# Nanobody variants against the HTLV-1 RNase H domain

A helical histidine, with leucines beside it and a proline-rich loop nearby, marks the site studied here. The target is the RNase H type-1 domain of the Gag-Pro-Pol polyprotein of human T-cell leukemia virus 1, and the binder is a nanobody. Every structure and effect described is a prediction, and none rests on a binding measurement.

Target sequence: INTAPCLFSDGSTSRAAYILWDKQILSQRSFPLPPPHKSAQRAELLGLLHGLSSARSWRCLNIFLDSKYLYHYLRTLALGTFQGRSSQAPFQALLPRLLSRKVVYLHHVRSHTNLPDPISRLNALTDALLITPVL

Starting nanobody: QVQLVESGGGLVQAGGSLRLSCAASGFTFELYAMAWYRQAPGKQRELVAAIDVFGDTAYADFVKGRFTISRGNAKNTVYLQMNSLSVEDTAVYYCATNDGDSDTDEYNYWGQGTQVTVSS

Predicted complex (target, then binder):
Amino acid sequence: INTAPCLFSDGSTSRAAYILWDKQILSQRSFPLPPPHKSAQRAELLGLLHGLSSARSWRCLNIFLDSKYLYHYLRTLALGTFQGRSSQAPFQALLPRLLSRKVVYLHHVRSHTNLPDPISRLNALTDALLITPVL
Amino acid sequence: QVQLVESGGGLVQAGGSLRLSCAASGFTFELYAMAWYRQAPGKQRELVAAIDVFGDTAYADFVKGRFTISRGNAKNTVYLQMNSLSVEDTAVYYCATNDGDSDTDEYNYWGQGTQVTVSS
Repeated sequence: INTAPCLFSDGSTSRAAYILWDKQILSQRSFPLPPPHKSAQRAELLGLLHGLSSARSWRCLNIFLDSKYLYHYLRTLALGTFQGRSSQAPFQALLPRLLSRKVVYLHHVRSHTNLPDPISRLNALTDALLITPVL
Repeated sequence: QVQLVESGGGLVQAGGSLRLSCAASGFTFELYAMAWYRQAPGKQRELVAAIDVFGDTAYADFVKGRFTISRGNAKNTVYLQMNSLSVEDTAVYYCATNDGDSDTDEYNYWGQGTQVTVSS
């Protein structure tokens, strides 16, 4: 169990969300996505991008993703199988925000499990932000 | 402070082309969707084109095929290439974004606009 701060990201077809946490919630945001937003997976990536930009001072961090597709995609990026500039524009924006870090720990968590542990609860809260925005 | 400054408007003959630019500052441009709207005299503002963070685009039915929206993230600029212009395209064209602080899914921040006038 490492002590690095945590970023949680999630998305729906209409909203992106993230939570920044280090022993307590330091920031949480949910934003609507104007057209032409089309996909929950893209919304979760956008939530991650905004979260990473908000946490630009974190040299080490844990990233928790609800999407298995995005999790596996980022794992392949971290393993260096992605090269050059062949990727879509959001992955080009993502890479410098990840490469500027000393260490990134990547985790996949499931929504809607109702498990009592703190990580599952923070992921559930991030998902809940997609329905009821917090001001 | 979010700033959107449109340029490239002017007078053009029907059938001609114009390229509009919108210089953006005061926010992290590559993380926000951008759009062009227009307003003709006596009409409500209407969406012309939008482009999201992923480069996916949407166009109003009346402009499909003639206009192309694009963005240059390195230059913090969004563009509208307008071809085959007609008199009905005469309007003030506005650059817009959603700055992420609003609870609306609509574009909520606007530039001052640039006039496009198409003569027959």

Numbering runs sequentially along each chain and follows no antibody scheme. At the start, the binder's CDR1 lies against target L49, H50 and R97. CDR2 covers target P36, R42, L45, L46 and P90, while CDR3 reaches target R15, R29, P34, P35 and P133. Each trial makes replacements in the parent sequence, meaning the best binder so far, and is compared with it.

## Trial 1: S102→G

Problem: What does removing the serine side chain in CDR3 do?

Solution: With S102→G, predicted binding is essentially unchanged. The serine only grazes target P32, and the glycine has no lasting contact, which suggests that this side chain contributes little. A few contacts shift elsewhere, and the parent sequence stays as it is.

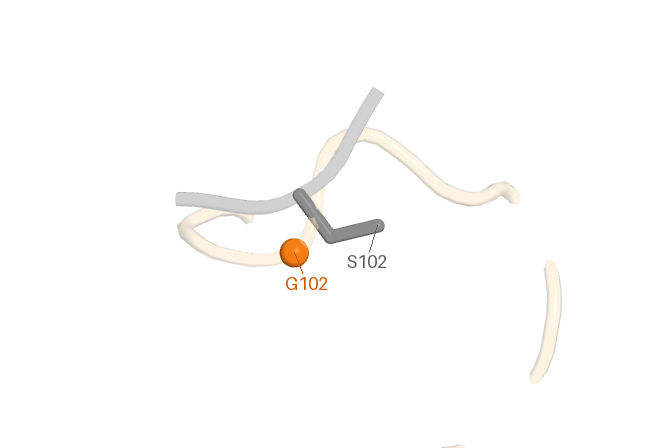
Close-up of S102→G, with the old side chain gray and the new one orange; target residues, blue in these close-ups, are too distant to appear here. The close-ups each come from a single predicted structure, whose polar contacts are dashed; the discussion ignores those that don't recur across predictions.

## Trial 2: T57→Y

Problem: How does a tyrosine fare in place of this CDR2 threonine?

Solution: T57→Y is predicted to bind worse. The threonine sits at the edge of the interface, just brushing target P36. The tyrosine variant cannot be placed reliably on the target, so its contacts offer no explanation. T57 is kept.

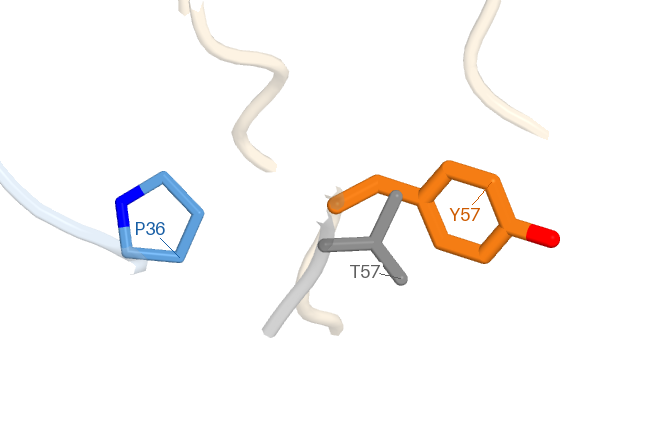
The T57→Y replacement beside target P36.

## Trial 3: V53→P/G100→H

Problem: What follows from a proline in CDR2 together with a histidine in CDR3?

Solution: V53→P/G100→H scores far above the parent sequence. The proline keeps the valine's contact with target L46 and adds target P90. Where the glycine hardly reaches target F31, the histidine rests against that ring and makes a backbone hydrogen bond with target R29. Binder F54 also gains a backbone hydrogen bond to target Q88 and contact with target F91, while binder A58 leaves target P36.

Proline may stiffen CDR2 against the hydrophobic helices, and histidine may anchor CDR3 on the target's strand, but this trial cannot divide the credit. Both replacements are carried forward.

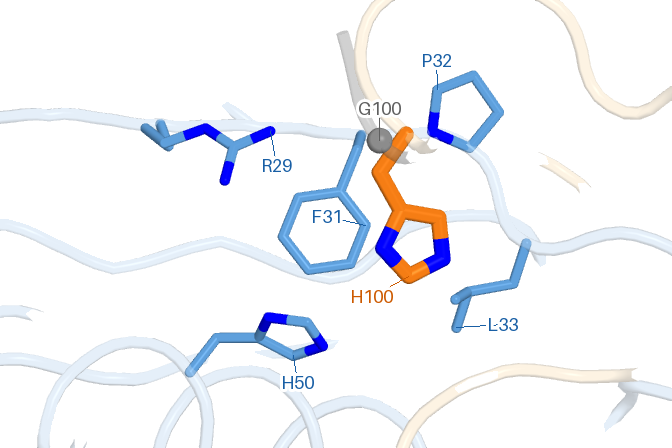
G100→H among target R29, F31, P32, L33 and H50.

## Trial 4: Y107→I

Problem: What happens when a branched aliphatic residue replaces this CDR3 tyrosine?

Solution: Predicted affinity falls sharply with Y107→I. The tyrosine lies against target P34 and hydrogen bonds to the backbone of target P35. Aromatic rings pair well with prolines, and isoleucine has neither a ring nor a hydroxyl. That is a plausible cause, although the variant's position on the target is too uncertain to interpret. Y107 stays.

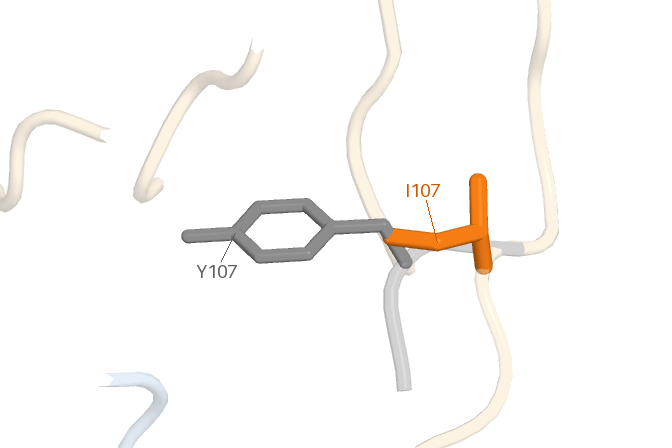
Y107→I, with the old binder laid onto the new pose and no target residue near enough to draw.

## Trial 5: D101→R

Problem: What is the effect of reversing the charge at CDR3 position 101?

Solution: D101→R is predicted to boost binding slightly. The aspartate forms a salt bridge with target R29, whereas the arginine finds no stable partner. The contacts do not explain the gain, though they suggest that this salt bridge is dispensable. R101 joins the parent sequence.

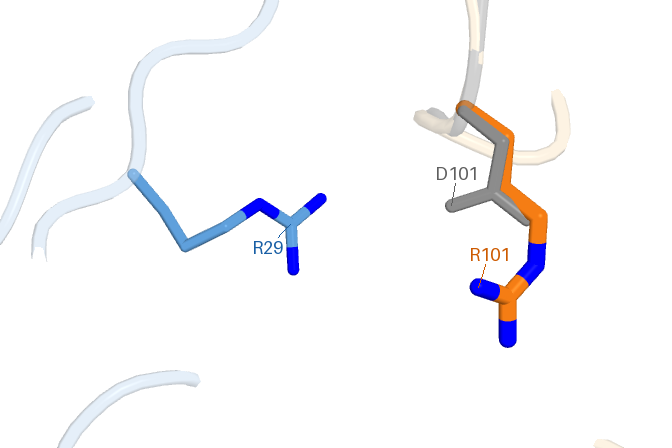
D101→R next to target R29.

## Trial 6: D56→V

Problem: How does the design respond to valine in place of a CDR2 aspartate?

Solution: D56→V scores about level with the parent sequence. A salt bridge to target R42 gives way to packing against the same arginine, whose long side chain offers nonpolar surface as well as charge. Binder F54 loses its own contact with that arginine, while CDR1 gains packing against target S53 and R97. These exchanges may roughly cancel, and D56 is retained.

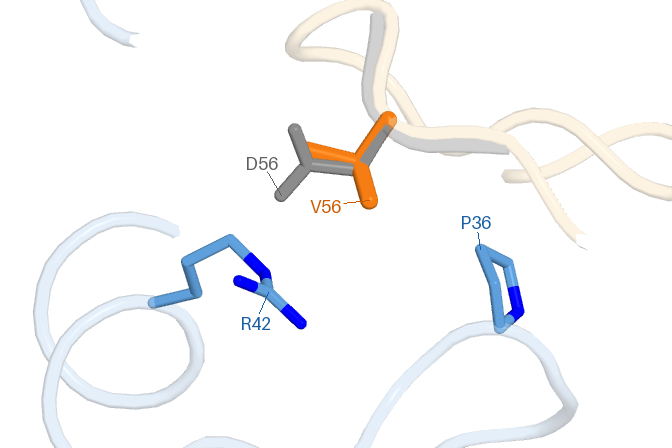
D56→V near target P36 and R42, with the old binder laid onto the new pose.

## Trial 7: F54→W

Problem: What does a larger aromatic ring do at CDR2 position 54?

Solution: F54→W leaves predicted affinity about where it was. Both rings nestle among target R42, L45, L46, Q88, P90 and F91, although the tryptophan lacks the backbone hydrogen bond to Q88. This largely hydrophobic pocket seems to accept the extra bulk without rewarding it. The parent sequence keeps F54.

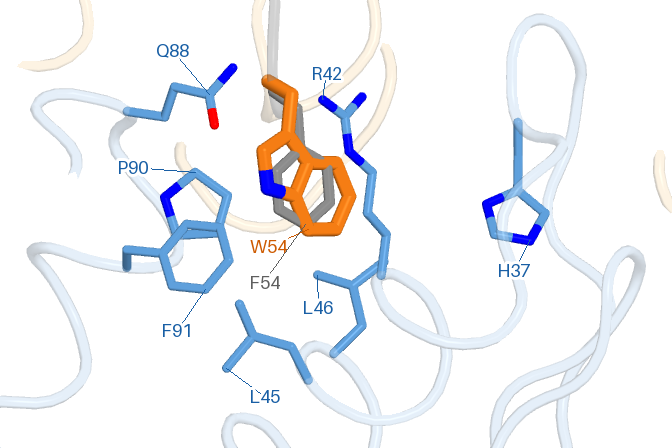
F54→W surrounded by target H37, R42, L45, L46, Q88, P90 and F91.

## Trial 8: D105→K

Problem: What comes of exchanging aspartate for lysine at CDR3 position 105?

Solution: Predicted binding is slightly improved by D105→K. The aspartate only skims the target stretch from P32 to P35, while the lysine settles against target S14 and P32. No salt bridge appears, so the benefit may come from the reach of the longer side chain. K105 is carried forward.

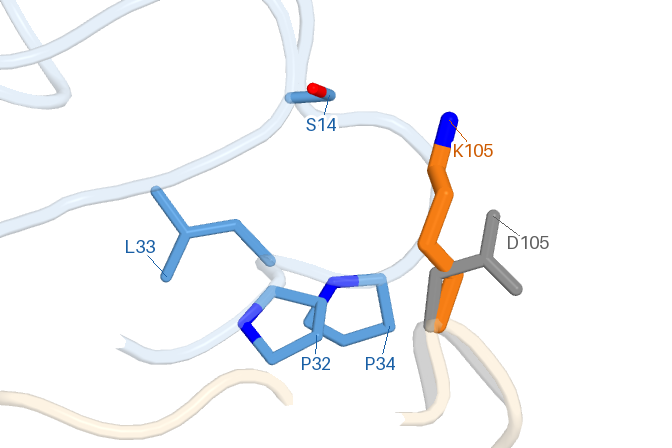
D105→K with target S14, P32, L33 and P34.

## Trial 9: Y107→V

Problem: How does a small hydrophobic residue fare at CDR3 position 107?

Solution: Y107→V is predicted to bind far worse. Valine makes no persistent contact, so both the packing on target P34 and the hydrogen bond to the backbone of target P35 disappear. Farther away, binder E30 loses its salt bridge with target R97. Together with the isoleucine result, this suggests that hydrophobicity alone cannot stand in for tyrosine's ring and hydroxyl. The replacement is dropped.

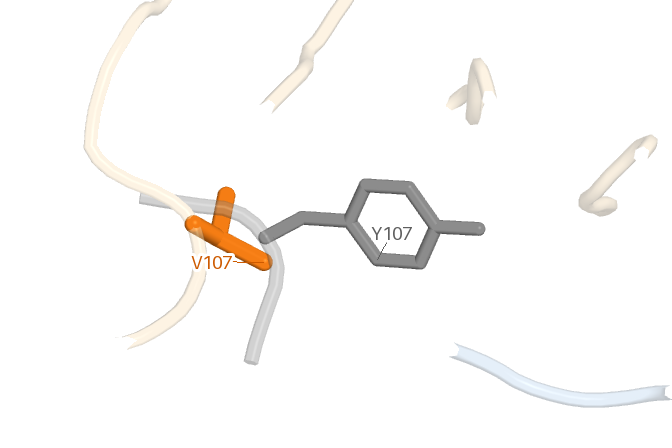
Y107→V, with the old binder superimposed on the new pose and no target residue within drawing range.

## Trial 10: T28→D

Problem: What does an added negative charge in CDR1 do?

Solution: With T28→D, predicted affinity rises slightly. The threonine scarcely meets target R97, but the aspartate forms a salt bridge with it and a hydrogen bond with target S53. Binder L31 also gains a backbone hydrogen bond to target H50. A carboxylate appears well suited to this polar, basic rim of the site, and D28 enters the parent sequence.

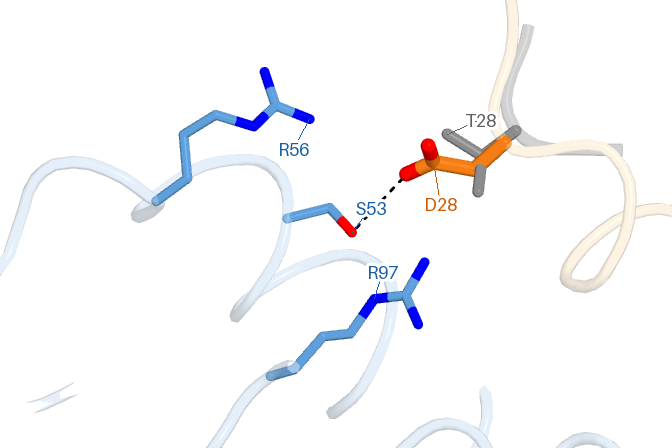
T28→D with target S53, R56 and R97.

## Trial 11: F54→E/K105→M

Problem: What results from glutamate in CDR2 combined with methionine in CDR3?

Solution: F54→E/K105→M scores far below the parent sequence. The glutamate hydrogen bonds to target H37 and still touches target R42 and P90, but gives up the ring's contacts with target L45, L46, Q88 and F91. Binder D56 also loses its salt bridge to target R42. The methionine keeps the lysine's contact with target S14 and adds target P32 and L33.

Trading a ring for a charge at a hydrophobic pocket is the likelier cause, though neither replacement is tested alone. Neither is kept.

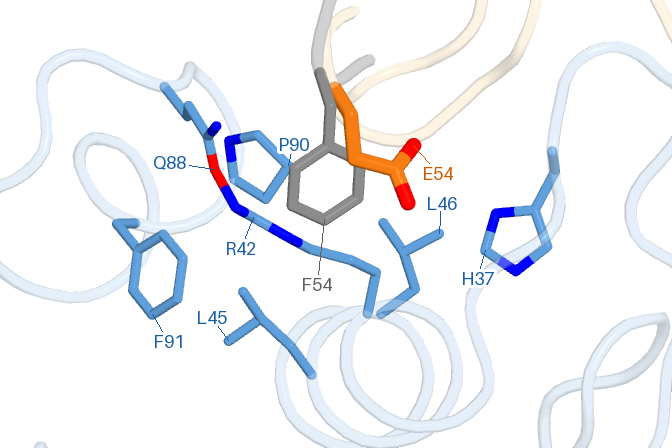
F54→E amid target H37, R42, L45, L46, Q88, P90 and F91.

## Trial 12: A50→L/K105→S

Problem: What happens when CDR2 position 50 grows and CDR3 position 105 shrinks?

Solution: A50→L/K105→S is predicted to diminish binding greatly. The alanine lightly brushes target P35 and P36, and the leucine presses on P35. Meanwhile binder A33 and N98 lose target P34, and binder D52 moves from target P36 to P35 and K38. The serine loses the lysine's contact with target S14 and only grazes target P32.

Leucine may push the proline-rich loop out of place, serine may be too short, or both may matter. The parent sequence stands.

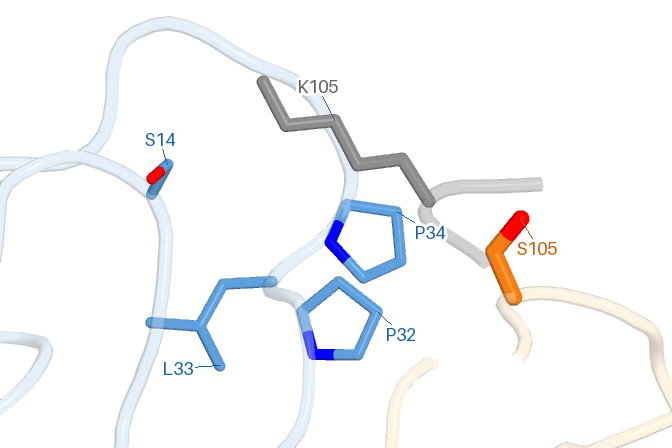
K105→S alongside target S14, P32, L33 and P34.

## Trial 13: H100→G

Problem: What does returning CDR3 position 100 to glycine do while P53 remains?

Solution: Predicted binding is greatly reduced by H100→G. The histidine's packing on target F31 and its backbone hydrogen bond to target R29 dwindle to glancing contacts along that strand. Among other shifts, binder D103 loses its salt bridge with target R15.

This reversal isolates one half of trial 3 and shows that H100 matters in its own right, probably by covering the target's phenylalanine and restraining CDR3. The contribution of binder P53 remains unknown. H100 stays.

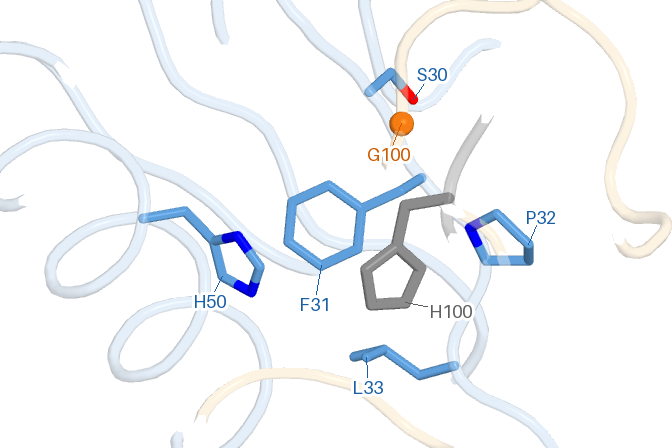
H100→G with target S30, F31, P32, L33 and H50.

## Trial 14: D56→Y/H100→M

Problem: How do tyrosine in CDR2 and methionine in CDR3 perform together?

Solution: D56→Y/H100→M is predicted to bind worse. The tyrosine exchanges the salt bridge with target R42 for packing and a hydrogen bond, and also hydrogen bonds to target Q88. The methionine preserves the histidine's contacts with target R29 and F31 and adds target H50.

Elsewhere, binder D28 and L31 lose their hydrogen bonds to target S53 and H50, and binder K105 leaves target S14. These losses may outweigh the local gains, but neither replacement can be singled out. Both are set aside.

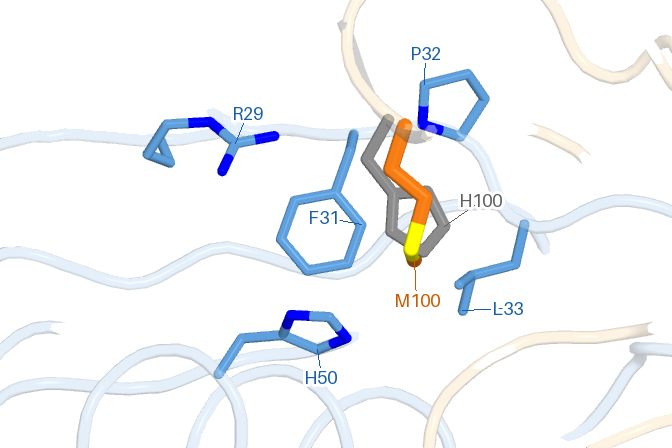
H100→M among target R29, F31, P32, L33 and H50.

## Trial 15: Y32→N

Problem: What is the effect of a small amide in place of the CDR1 tyrosine?

Solution: Predicted affinity falls with Y32→N. The tyrosine leans on target H50, which the shorter asparagine hardly reaches. Binder A33 and N98 also lose target P34, although CDR2 picks up some packing. A broad ring seems to cover the target's histidine better than a small polar group does, and Y32 is kept.

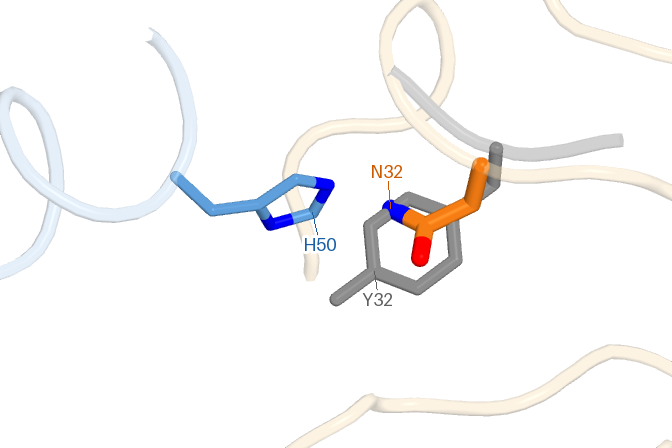
Y32→N beside target H50.

## Trial 16: D28→T/R101→Y

Problem: What follows from restoring threonine in CDR1 while placing tyrosine in CDR3?

Solution: D28→T/R101→Y scores below the parent sequence. The threonine forfeits the salt bridge with target R97 and the hydrogen bond with target S53. The tyrosine lies against target R29, where the binder's arginine had no lasting contact. The decline agrees with the modest benefit of D28 in trial 10, but the tyrosine may also contribute. Neither replacement is adopted.

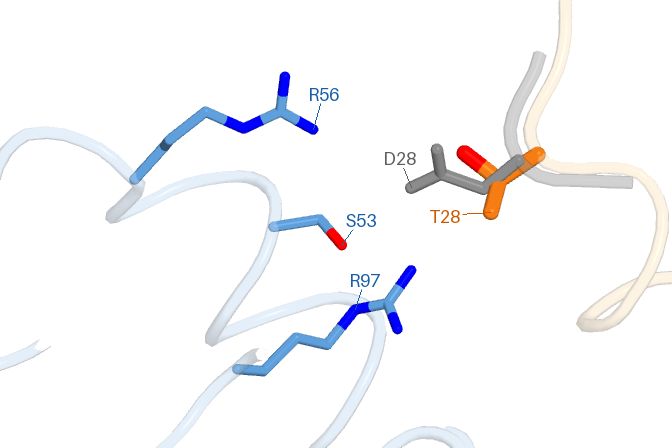
D28→T with target S53, R56 and R97.

## Trial 17: A50→V/D56→S

Problem: How does CDR2 respond to valine at position 50 and serine at position 56?

Solution: A50→V/D56→S is predicted to bind far worse. The valine packs against target P35, which the alanine only skims. The serine replaces the salt bridge to target R42 with a hydrogen bond and touches target H37. Binder A33 loses target P34 and binder D52 loses target P36, as in trial 12.

Since trial 6 gives up the same salt bridge at no clear cost, crowding at position 50 is the stronger suspect, though it is not isolated. The parent sequence is retained.

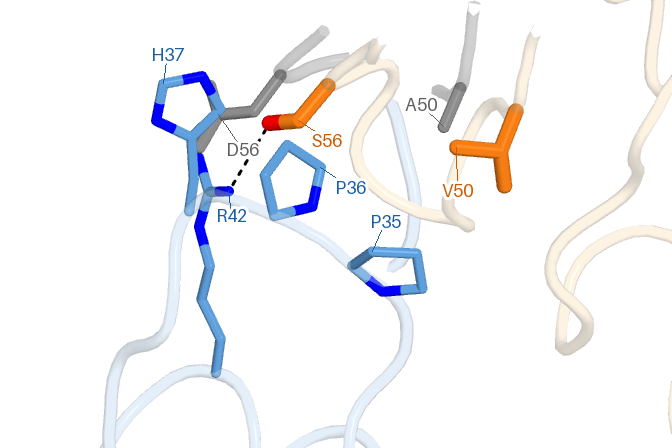
A50→V/D56→S with target P35, P36, H37 and R42.

## The final design and what this target wants

The best design overall carries T28→D/V53→P/G100→H/D101→R/D105→K. It scores far above the starting nanobody, and its interface is predicted with confidence.

Final sequence: QVQLVESGGGLVQAGGSLRLSCAASGFDFELYAMAWYRQAPGKQRELVAAIDPFGDTAYADFVKGRFTISRGNAKNTVYLQMNSLSVEDTAVYYCATNDHRSDTKEYNYWGQGTQVTVSS

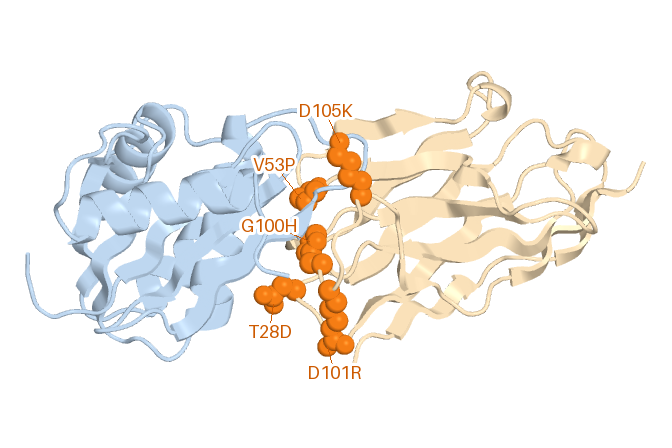
The whole final complex, with the target pale blue, the binder pale orange and the side chains that differ from the start as orange spheres.

The predictions favor rings on the target's nonpolar surfaces. The clearest cases are binder H100 on target F31 and binder Y107 on target P34 and P35, followed by binder Y32 on target H50. At binder position 54, phenylalanine and tryptophan serve about equally in the pocket lined by target L45, L46, P90 and F91. Proline fits next door at binder position 53, though its separate value is untested.

At the rim, the predictions mildly favor an aspartate at binder position 28, facing target S53 and R97, and a lysine at 105, reaching target S14. Not every target arginine needs an acidic partner: valine matches aspartate at binder position 56, and arginine scores slightly above aspartate at 101.

The predictions disfavor aliphatic residues such as valine or isoleucine at binder position 107, glycine at 100, asparagine at 32 and tyrosine at 57. On the weaker evidence of paired replacements, they also favor keeping a negative charge out of position 54 and keeping position 50 as small as alanine where it faces the target's proline-rich loop.